# Tuning a minibinder against Zeta toxin

A histidine on a strand of Clostridium Zeta toxin is the hub of this binding site, with a helix and two strands of an 80-residue minibinder converging on it. All structures and outcomes here are model predictions, and none comes from an experiment.

Target sequence: MVARVGSWQDNNLQIKVGREAVKMINYYMKNDISFHQETTLAGKSIINNIKKAKEKGFFVVMNYIGLENSEIAKERVRFRVSKGGHGIPDEVIEKRYAESLLNLKDAINICDEVNIYDNTNEFIQLINIKNGTLIWRDKIMPEWAKTILK

Starting binder: MTLEEILKKLKSDYQRFSIFFSKPNPFFISAQQPTFFNLKTSDDEIKGEFEYDGKKYEFLIKRIAEGDDFQLSQIHIKKL

Co-folded model of the target and the binder:
Amino acid sequence: MVARVGSWQDNNLQIKVGREAVKMINYYMKNDISFHQETTLAGKSIINNIKKAKEKGFFVVMNYIGLENSEIAKERVRFRVSKGGHGIPDEVIEKRYAESLLNLKDAINICDEVNIYDNTNEFIQLINIKNGTLIWRDKIMPEWAKTILK
Amino acid sequence: MTLEEILKKLKSDYQRFSIFFSKPNPFFISAQQPTFFNLKTSDDEIKGEFEYDGKKYEFLIKRIAEGDDFQLSQIHIKKL
């Protein structure tokens, strides 16, 4: 089954899309169907879904793809808009940037594996954590990634 | 080809979570995974093969829903 998603500028459509995604994820968990979720949304639902999936016996691997700072995120969104994509207000980008790092810290304690990448200049892996234990880290790490290990 | 190369093929240009929820136990979704082979991608699918514990497997990741700030995909794994 394929669900179509419309413009994020339409608040009514955005609410409807959120409800459909929740229903699909709940269906997959109930029926032991493996799935993949990619999201920039930073709400608590990510953490709650991980906890629920773990309770149902799923193995959970989180990959966080981060940026040096929220200003780079704003630049990436502006570039997306210049190519016909959808915009996001700067204040929302700033909030998502900060909240995503908080969710990442929480996820380390509940996921079976967490991988942290930097995509500022080139896509490179910085950190691997398994069962809450640091397995390895790159010797050269940006400041935002160092705070995850504190 | 590695998990890192698969993650590069997933669409996103700013910070994001890419989360794999696997049952049964996922022997292929990790940064330390064996090499993936014969990767084929389209707008809504990633298909490939990998080896684990001396056995060969085929996988399919099929996009089911997509918006500006999220994607949801179903994962199928078949032993060859």
């Amino acid at each position: 089954m394929v669900a179509r998603v419309g413009s994020w500028q339409d608040n009514n459509l955005q609410i409807k899309v959120g409800r459909e995604a929740v229903k699909m994820i709940n269906y997959y968990m109930k029926n032991d169907i493996s799935f993949h979720q990619e999201t920039t949304l930073a709400g608590k639902s990510i953490i709650n879904n991980i906890k629920k999936a773990k309770e149902k016996g799923f193995f959970v691997v989180m990959n966080y793809i981060g940026l040096e700072n929220s200003e780079i995120a704003k630049e990436r969104v502006r570039f997306r808009v210049s190519k016909g994509g959808h915009g996001i207000p700067d204040e929302v980008i700033e909030k998502r940037y900060a909240e995503s790092l908080l969710n990442l810290k929480d996820a380390i304690n509940i996921c079976d594996e967490v991988n942290i990448y930097d995509n500022t200049n080139e896509f490179i892996q910085l950190i691997n954590i398994k069962n809450g234990t640091l397995i390895w880290r790159d010797k050269i790490m940006p400041e935002w990634a160092k705070t995850i290990l504190k | 080809m590695t998990l890192e190369e698969i993650l590069k093929k997933l669409k996103s240009d700013y910070q994001r979570f890419s989360i794999f929820f696997s049952k049964p136990n996922p022997f292929f979704i990790s940064a330390q995974q064996p090499t993936f082979f014969n990767l084929k991608t389209s707008d809504d699918e990633i298909k490939g093969e990998f080896e684990y514990d001396g056995k060969k497997y085929e996988f399919l990741i099929k996009r089911i829903a997509e918006g500006d700030d999220f994607q949801l995909s179903q994962i199928h794994i078949k032993k060859l």

That histidine is target H36. Binder strand 1 pairs with target strands F35–T39 and F59–I65, while binder strand 4 runs along the other edge of the H36 strand. Binder helix 1 rests on target Y117 and F123. Each mutant is built on the best design so far and compared with it, and every replacement is in the binder.

## 1. L3->F and S12->A

L3->F in helix 1 and S12->A in the following loop leave predicted binding about the same. Both old side chains only graze the target, whereas F3 rests on target N63 and A12 on target I65. Binder Y14 loses target T40 and V77, which may cancel the added packing. Neither replacement is kept.

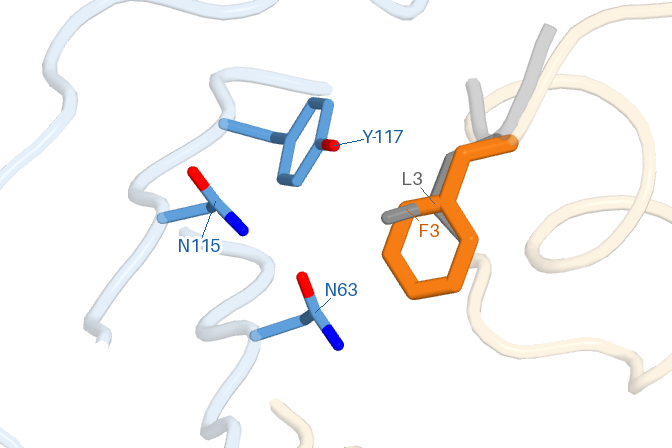
L3->F beside target N63, N115 and Y117, with the old side chain gray, the new one orange and target residues blue. Each close-up shows one of several predicted models, with close polar atoms joined by dashes; the text follows the consensus of the predictions, so the two can differ.

## 2. P24->R and A31->S

The loop replacements P24->R and A31->S are predicted to improve binding. P24 has no stable partner, but the long, positive R24 forms a salt bridge with target D32. S31 loses the backbone hydrogen bond that A31 makes to target E113. The charge pair is the likelier source of the gain, though it is not tested alone. Both replacements carry forward.

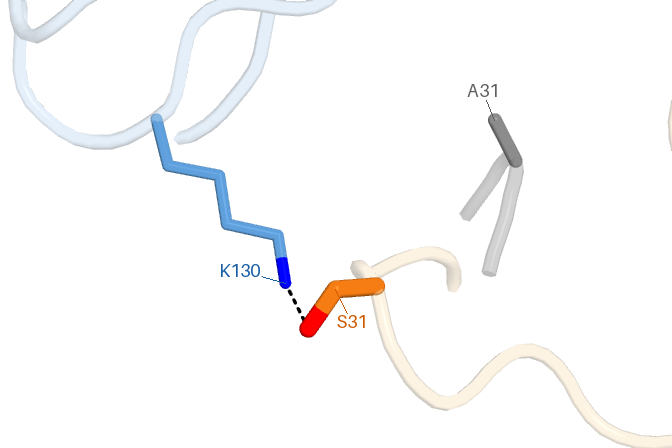
A31->S near target K130, with the old binder laid onto the new pose.

## 3. K23->N and E66->T

With K23->N in a loop and E66->T in strand 3, predicted affinity is essentially unchanged. N23 trades lysine's salt bridge to target D32 and its contacts with K56, G57 and F58 for hydrogen bonds to the D32 backbone and S34, perhaps an even exchange. Position 66 skims target V17 either way. The mutant is set aside.

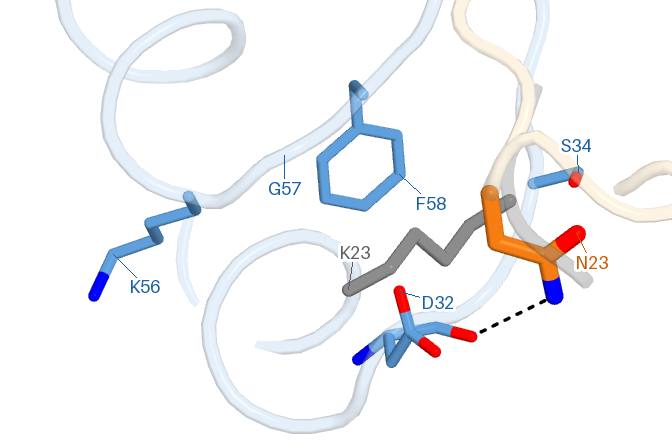
K23->N among target D32, S34, K56, G57 and F58.

## 4. R16->K and F20->M

The modelled interface deteriorates sharply with R16->K and F20->M. Loop residue R16 forms a salt bridge with target E38 and touches T40 and I65, while F20 in strand 1 lies against target H36. The mutant cannot be placed reliably, so its contacts are unknown. Keeping the charge and hydrophobicity is apparently insufficient, and the flat guanidinium, the ring or both may matter. The pair is dropped.

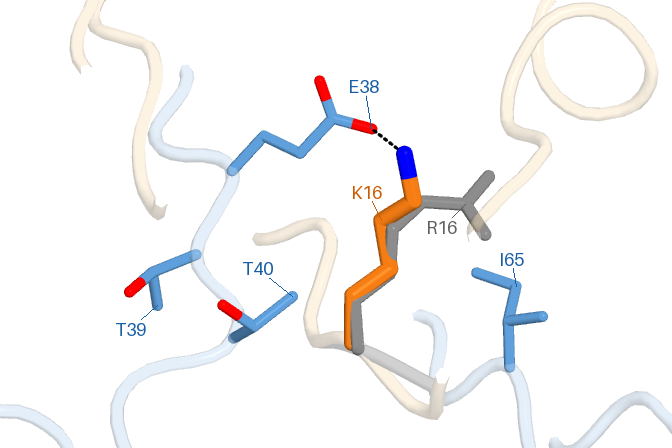
R16->K with target E38, T39, T40 and I65.

## 5. R24->W and I75->M

R24->W with I75->M is expected to hurt binding severely. Tryptophan cannot keep the loop's salt bridge to target D32, and flexible methionine replaces a branched strand 4 residue seated on target S34, F35 and H36. Either could be responsible, as no dependable bound structure emerges. R24 and I75 stay.

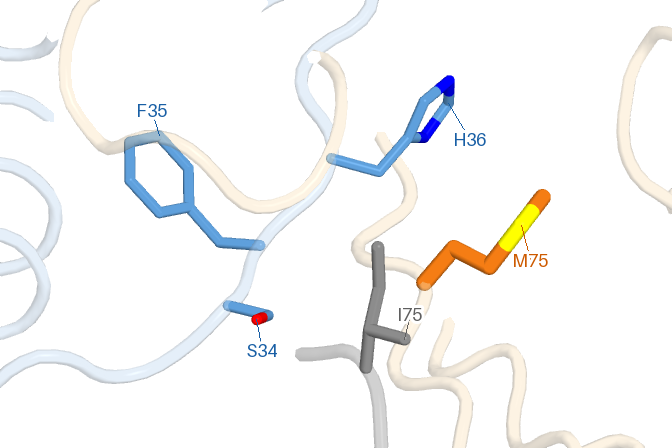
I75->M beside target S34, F35 and H36, with the mutant laid onto the earlier pose.

## 6. F20->S and S31->W

For F20->S and S31->W, the predicted effect is strongly negative. Serine removes the ring lying against target H36, and tryptophan adds bulk at a loop position that only brushes target E113. The binder's placement becomes uncertain, as in mutant 4. This suggests that F20 matters, although both mutants carry another replacement. Neither change is adopted.

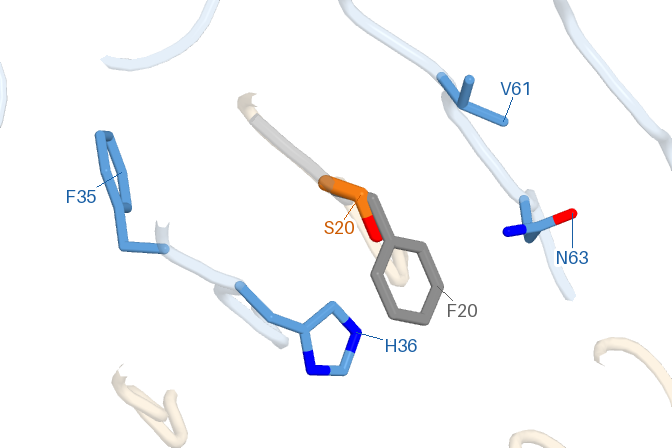
F20->S with target F35, H36, V61 and N63.

## 7. R16->A and S73->I

Predicted affinity is much lower with R16->A and S73->I. A16 keeps the backbone bond to target I65 but loses the E38 salt bridge and the packing against T40 and I65. In strand 4, I73 retains its backbone pairing and now leans on target H36, while binder I75 loses that histidine. Lost charge pairing and crowding at H36 are both plausible causes. The mutant is discarded.

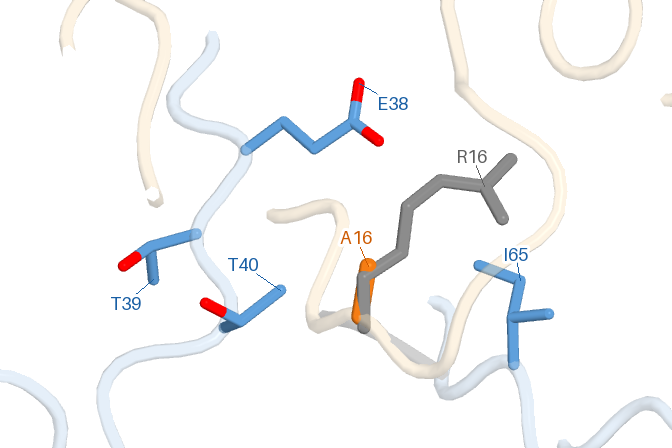
R16->A near target E38, T39, T40 and I65.

## 8. F17->N

The modelled interface improves with F17->N in strand 1. Phenylalanine sits among target I46, M62, Y64, S100 and L104. Asparagine keeps only Y64 from this group, but preserves the strand pairing with target T39 and adds hydrogen bonds to the backbones of T39, T40 and I65. Its small amide, both donor and acceptor, seems to tie the flanking target strands together well enough to outweigh the lost hydrophobic contact. N17 carries forward.

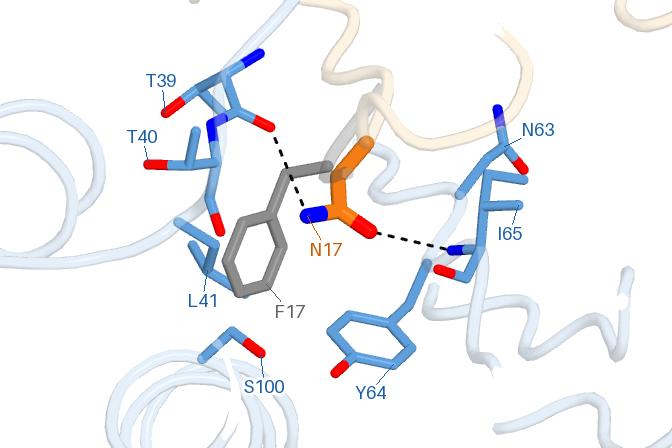
F17->N among target T39, T40, Y64, I65 and S100.

## 9. R63->A and F70->Y

R63->A in strand 3 and F70->Y in the next loop are predicted to impair binding greatly. R63 hardly reaches target M1, whereas F70 lies on target helix residues V17 and G18. An added hydroxyl may suit that nonpolar patch poorly, but without a trustworthy model of the complex the cause stays open. Both replacements are dropped.

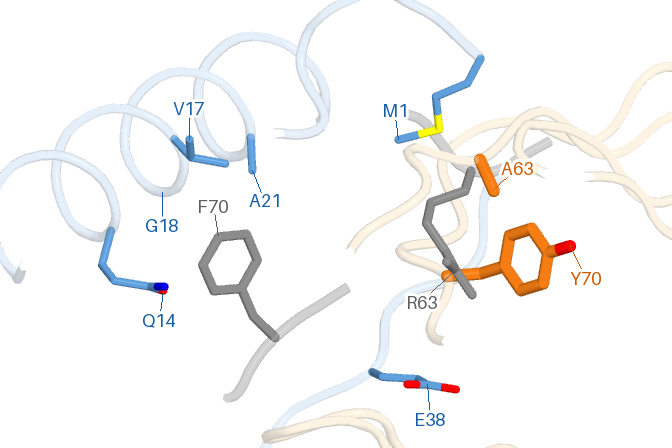
F70->Y and R63->A laid onto the earlier pose, with target M1, V17, G18 and A21.

## 10. R63->L and Q74->I

The predicted effect of R63->L with Q74->I is large and negative. Q74 in strand 4 hydrogen-bonds to target Y28 and touches I33, and an isoleucine side chain cannot supply that bond. No reliable placement is found. Mutant 9 also removes R63, so this arginine may matter more than its faint contact with target M1 suggests. The pair is not kept.

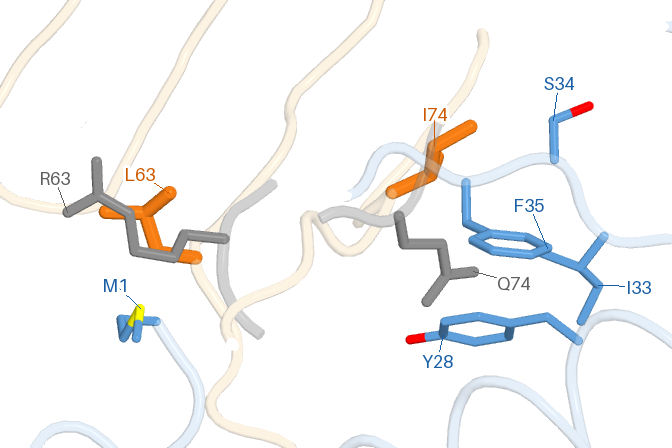
Q74->I and R63->L laid onto the earlier pose, with target M1, Y28 and I33.

## 11. E4->L and Q32->H

E4->L and Q32->H have a neutral predicted effect. In helix 1, L4 keeps glutamate's contacts with target Y117 and F123 and adds N63. Binder loop position 32 gives up a marginal contact with target K130. Both positions appear tolerant, and the best design so far stands.

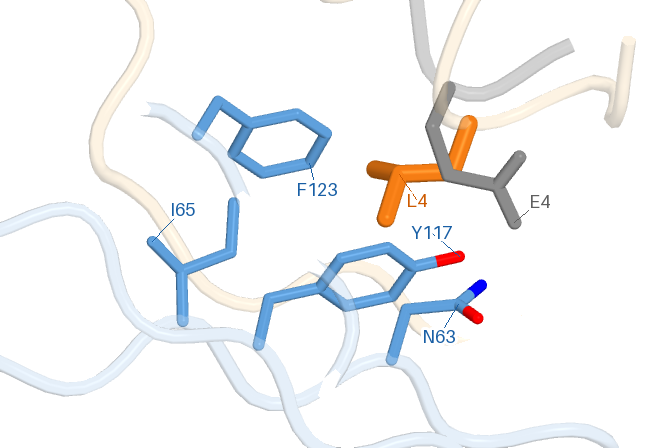
E4->L against target N63, I65, Y117 and F123.

## 12. Y14->S and L72->M

Y14->S with L72->M is expected to hurt binding badly. Loop residue Y14 has no persistent contact at this stage, and S14 merely skirts target I65 and N119. L72 in strand 4 fills a pocket of target A21, I25, Y28 and F35, while M72 reaches only M24 and I25. Binder D68 also loses its hydrogen bonds to target Q14. A poorer pocket fit is a plausible cause, and neither replacement is retained.

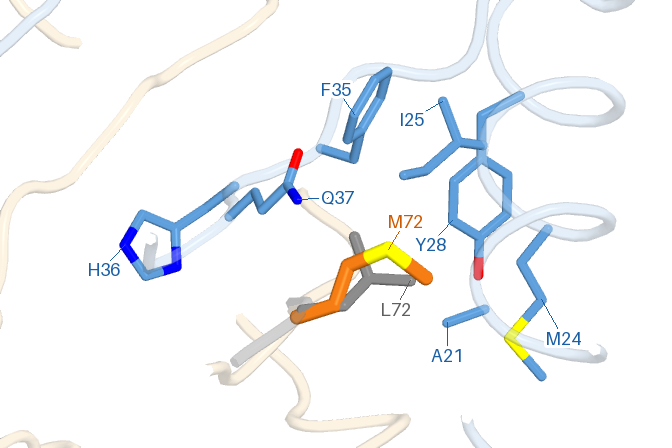
L72->M among target A21, M24, I25, Y28 and F35.

## 13. Q71->P

With Q71->P alone, predicted affinity is far lower. Q71 pairs its strand 4 backbone with target E38 and hydrogen-bonds to H36. Proline loses both bonds, and binder D68 lets go of target Q14. Lacking a backbone NH and constrained by its ring, proline probably breaks the strand pairing. A new salt bridge from binder R63 to target E38 does not compensate, so Q71 stays.

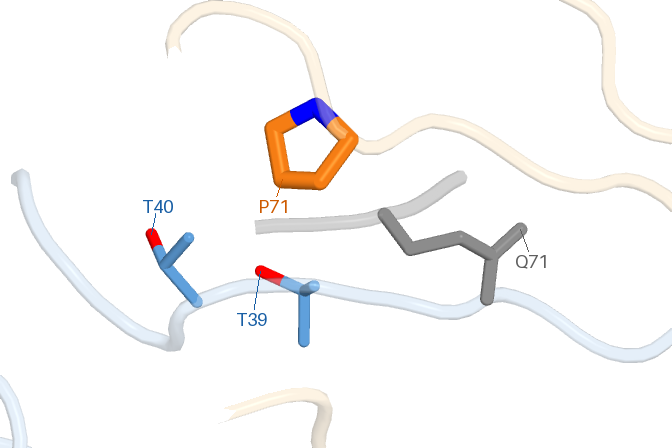
Q71->P near target T39 and T40, with the old binder laid onto the new pose.

## 14. G67->K

G67->K is predicted to impair binding. Glycine sits lightly by target Q14, while lysine reaches onto V17, and neighbouring binder D68 loses its hold on Q14. Glycine's backbone freedom may let this loop position D68 favorably, which an extra side-chain contact does not repay. G67 is retained.

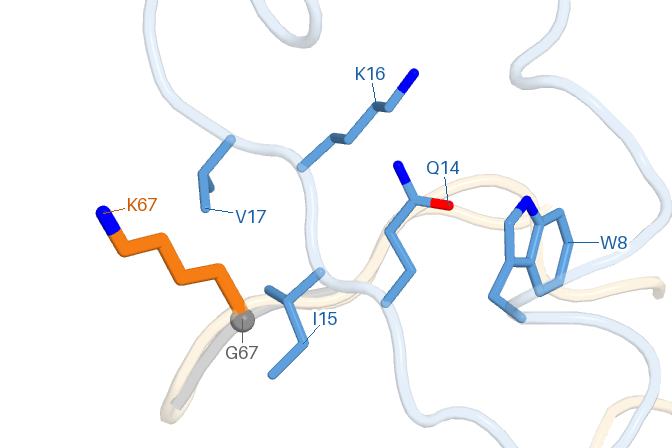
G67->K beside target W8, Q14 and V17.

## 15. F70->Y and L72->F

Under F70->Y and L72->F, the modelled interface deteriorates markedly. Y70 adds hydrogen bonds to the backbone of target V17 and G18 and touches A21. F72, however, keeps only target I25, losing A21, Y28 and F35. The rigid ring may not fit leucine's pocket, although Y70 also appears in mutant 9 and could share the blame. Both are discarded.

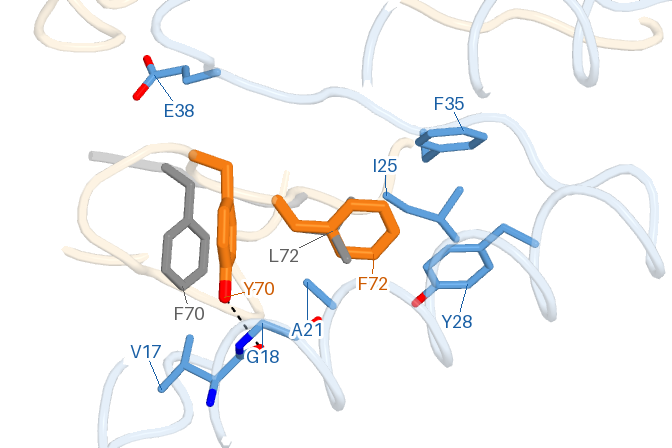
L72->F and F70->Y with target V17, G18, A21, I25, Y28 and F35.

## 16. K62->L and S73->K

K62->L with S73->K has a strongly negative predicted effect. In strand 3, L62 gives up only a glancing contact with target M1. K73 keeps serine's backbone pairing and adds a hydrogen bond to target H36 and a salt bridge to E38, while binder D68 loses target Q14. The local gains do not explain the result, though together with mutant 7 it hints that position 73 should stay small. The mutant is dropped.

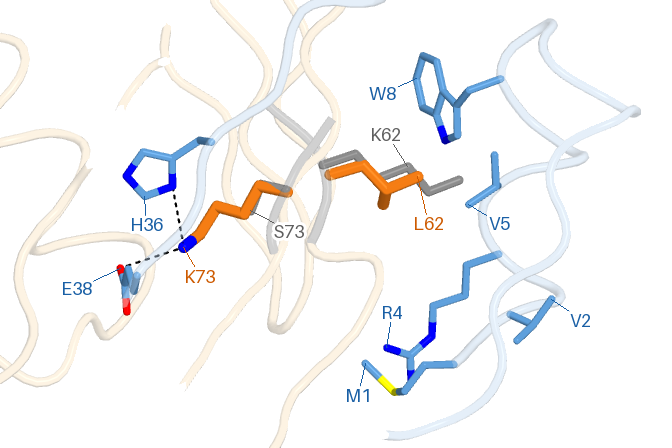
S73->K and K62->L with target M1, H36 and E38.

## 17. I19->L and E66->V

Predicted affinity is much lower after I19->L and E66->V. In strand 1, L19 keeps the pairing with target Q37 and the contacts with I46 and M62, but exchanges T39 for I50. Position 66 remains at the fringe of target V17. These modest shifts do not account for so large a drop, though isoleucine's stronger preference for strands may contribute. Neither replacement is kept.

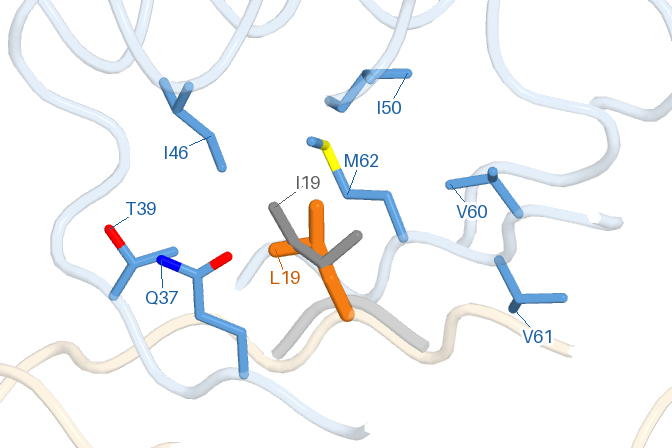
I19->L among target Q37, T39, I46, I50 and M62.

## 18. K11->S and Q15->G

K11->S and Q15->G, both in the loop before strand 1, are expected to hurt binding. Position 11 stays marginal near target E38. Q15 only grazes target I65 and L67, whereas G15 gains a backbone bond to T40. The contacts offer no clear cause, although removing a positive charge near E38 might cost something. The pair is set aside.

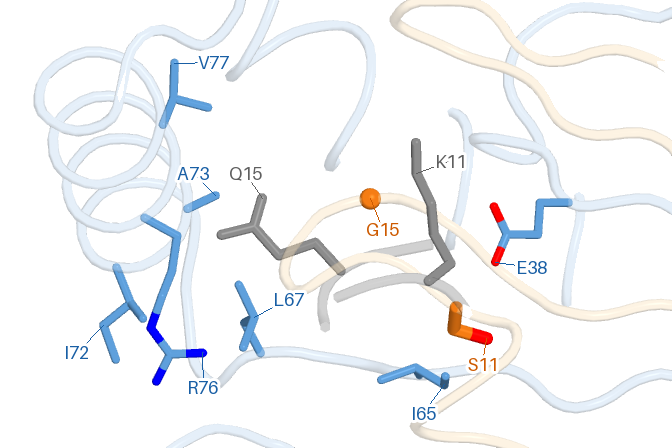
Q15->G and K11->S with target E38, I65 and L67.

## 19. Q15->G and S22->L

Predicted affinity is higher with Q15->G and S22->L. G15 shifts the loop's light contact from target I65 and L67 to T39 and T40, and L22 keeps serine's strand 1 pairing with target F59. Nearby, binder D13 gains a hydrogen bond to target N119, and binder Y14 settles on target L67 and bonds through its backbone to R80. Glycine may free the loop while leucine steadies the strand. Given mutant 18, G15 cannot be credited alone. Both are kept.

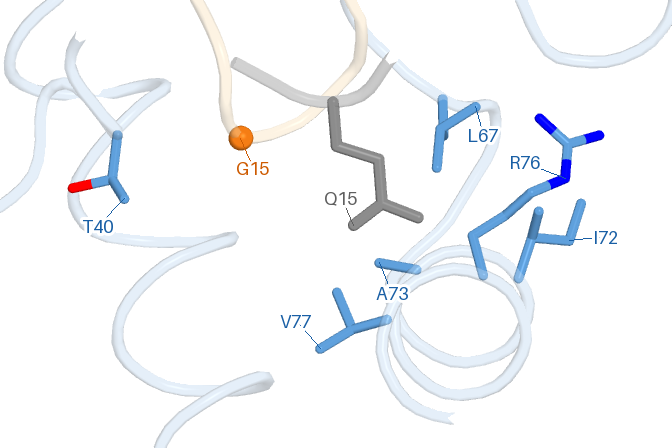
Q15->G near target T40, L67, A73 and V77.

## The final design

Mutant 19 is the best overall, carrying Q15->G, F17->N, S22->L, P24->R and A31->S. Its interface is modelled with confidence, and its predicted binding is far better than that of the start.

Final binder: MTLEEILKKLKSDYGRNSIFFLKRNPFFISSQQPTFFNLKTSDDEIKGEFEYDGKKYEFLIKRIAEGDDFQLSQIHIKKL

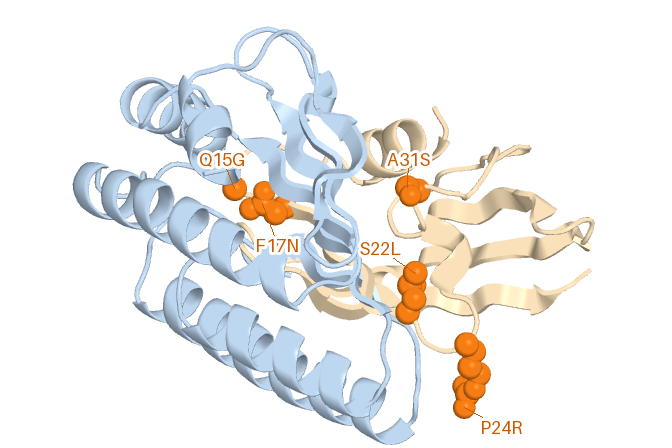
The final complex, with the target pale blue, the binder pale orange and side chains that differ from the start as orange spheres.

## What this target wants

The predictions favor a binder that pairs backbones along both edges of the target's H36 strand, using binder positions 17–22 and 71–75. The clearest side-chain lesson is at binder position 17, where an amide bonding to the target backbone does better than a phenyl ring.

The favored designs keep hydrophobic groups of particular shapes: binder I19 against target I46 and M62, binder F20 on target H36, binder F21 among target F35, I50 and V60, and binder F70, L72 and I75 across the target's A21–Y28 helix and F35. They also place binder R16 by target E38, binder Q74 by target Y28, and positive or polar residues at binder positions 23 and 24 near target D32. Glycine at binder position 15 is favored alongside leucine at 22.

In the binder, the predictions argue directly against proline at 71 and lysine in place of G67. With less certainty, because the replacements come in pairs, they also disfavor enlarging S73, removing R16, F20 or R63, and making even conservative swaps at 19, 70, 72 or 75.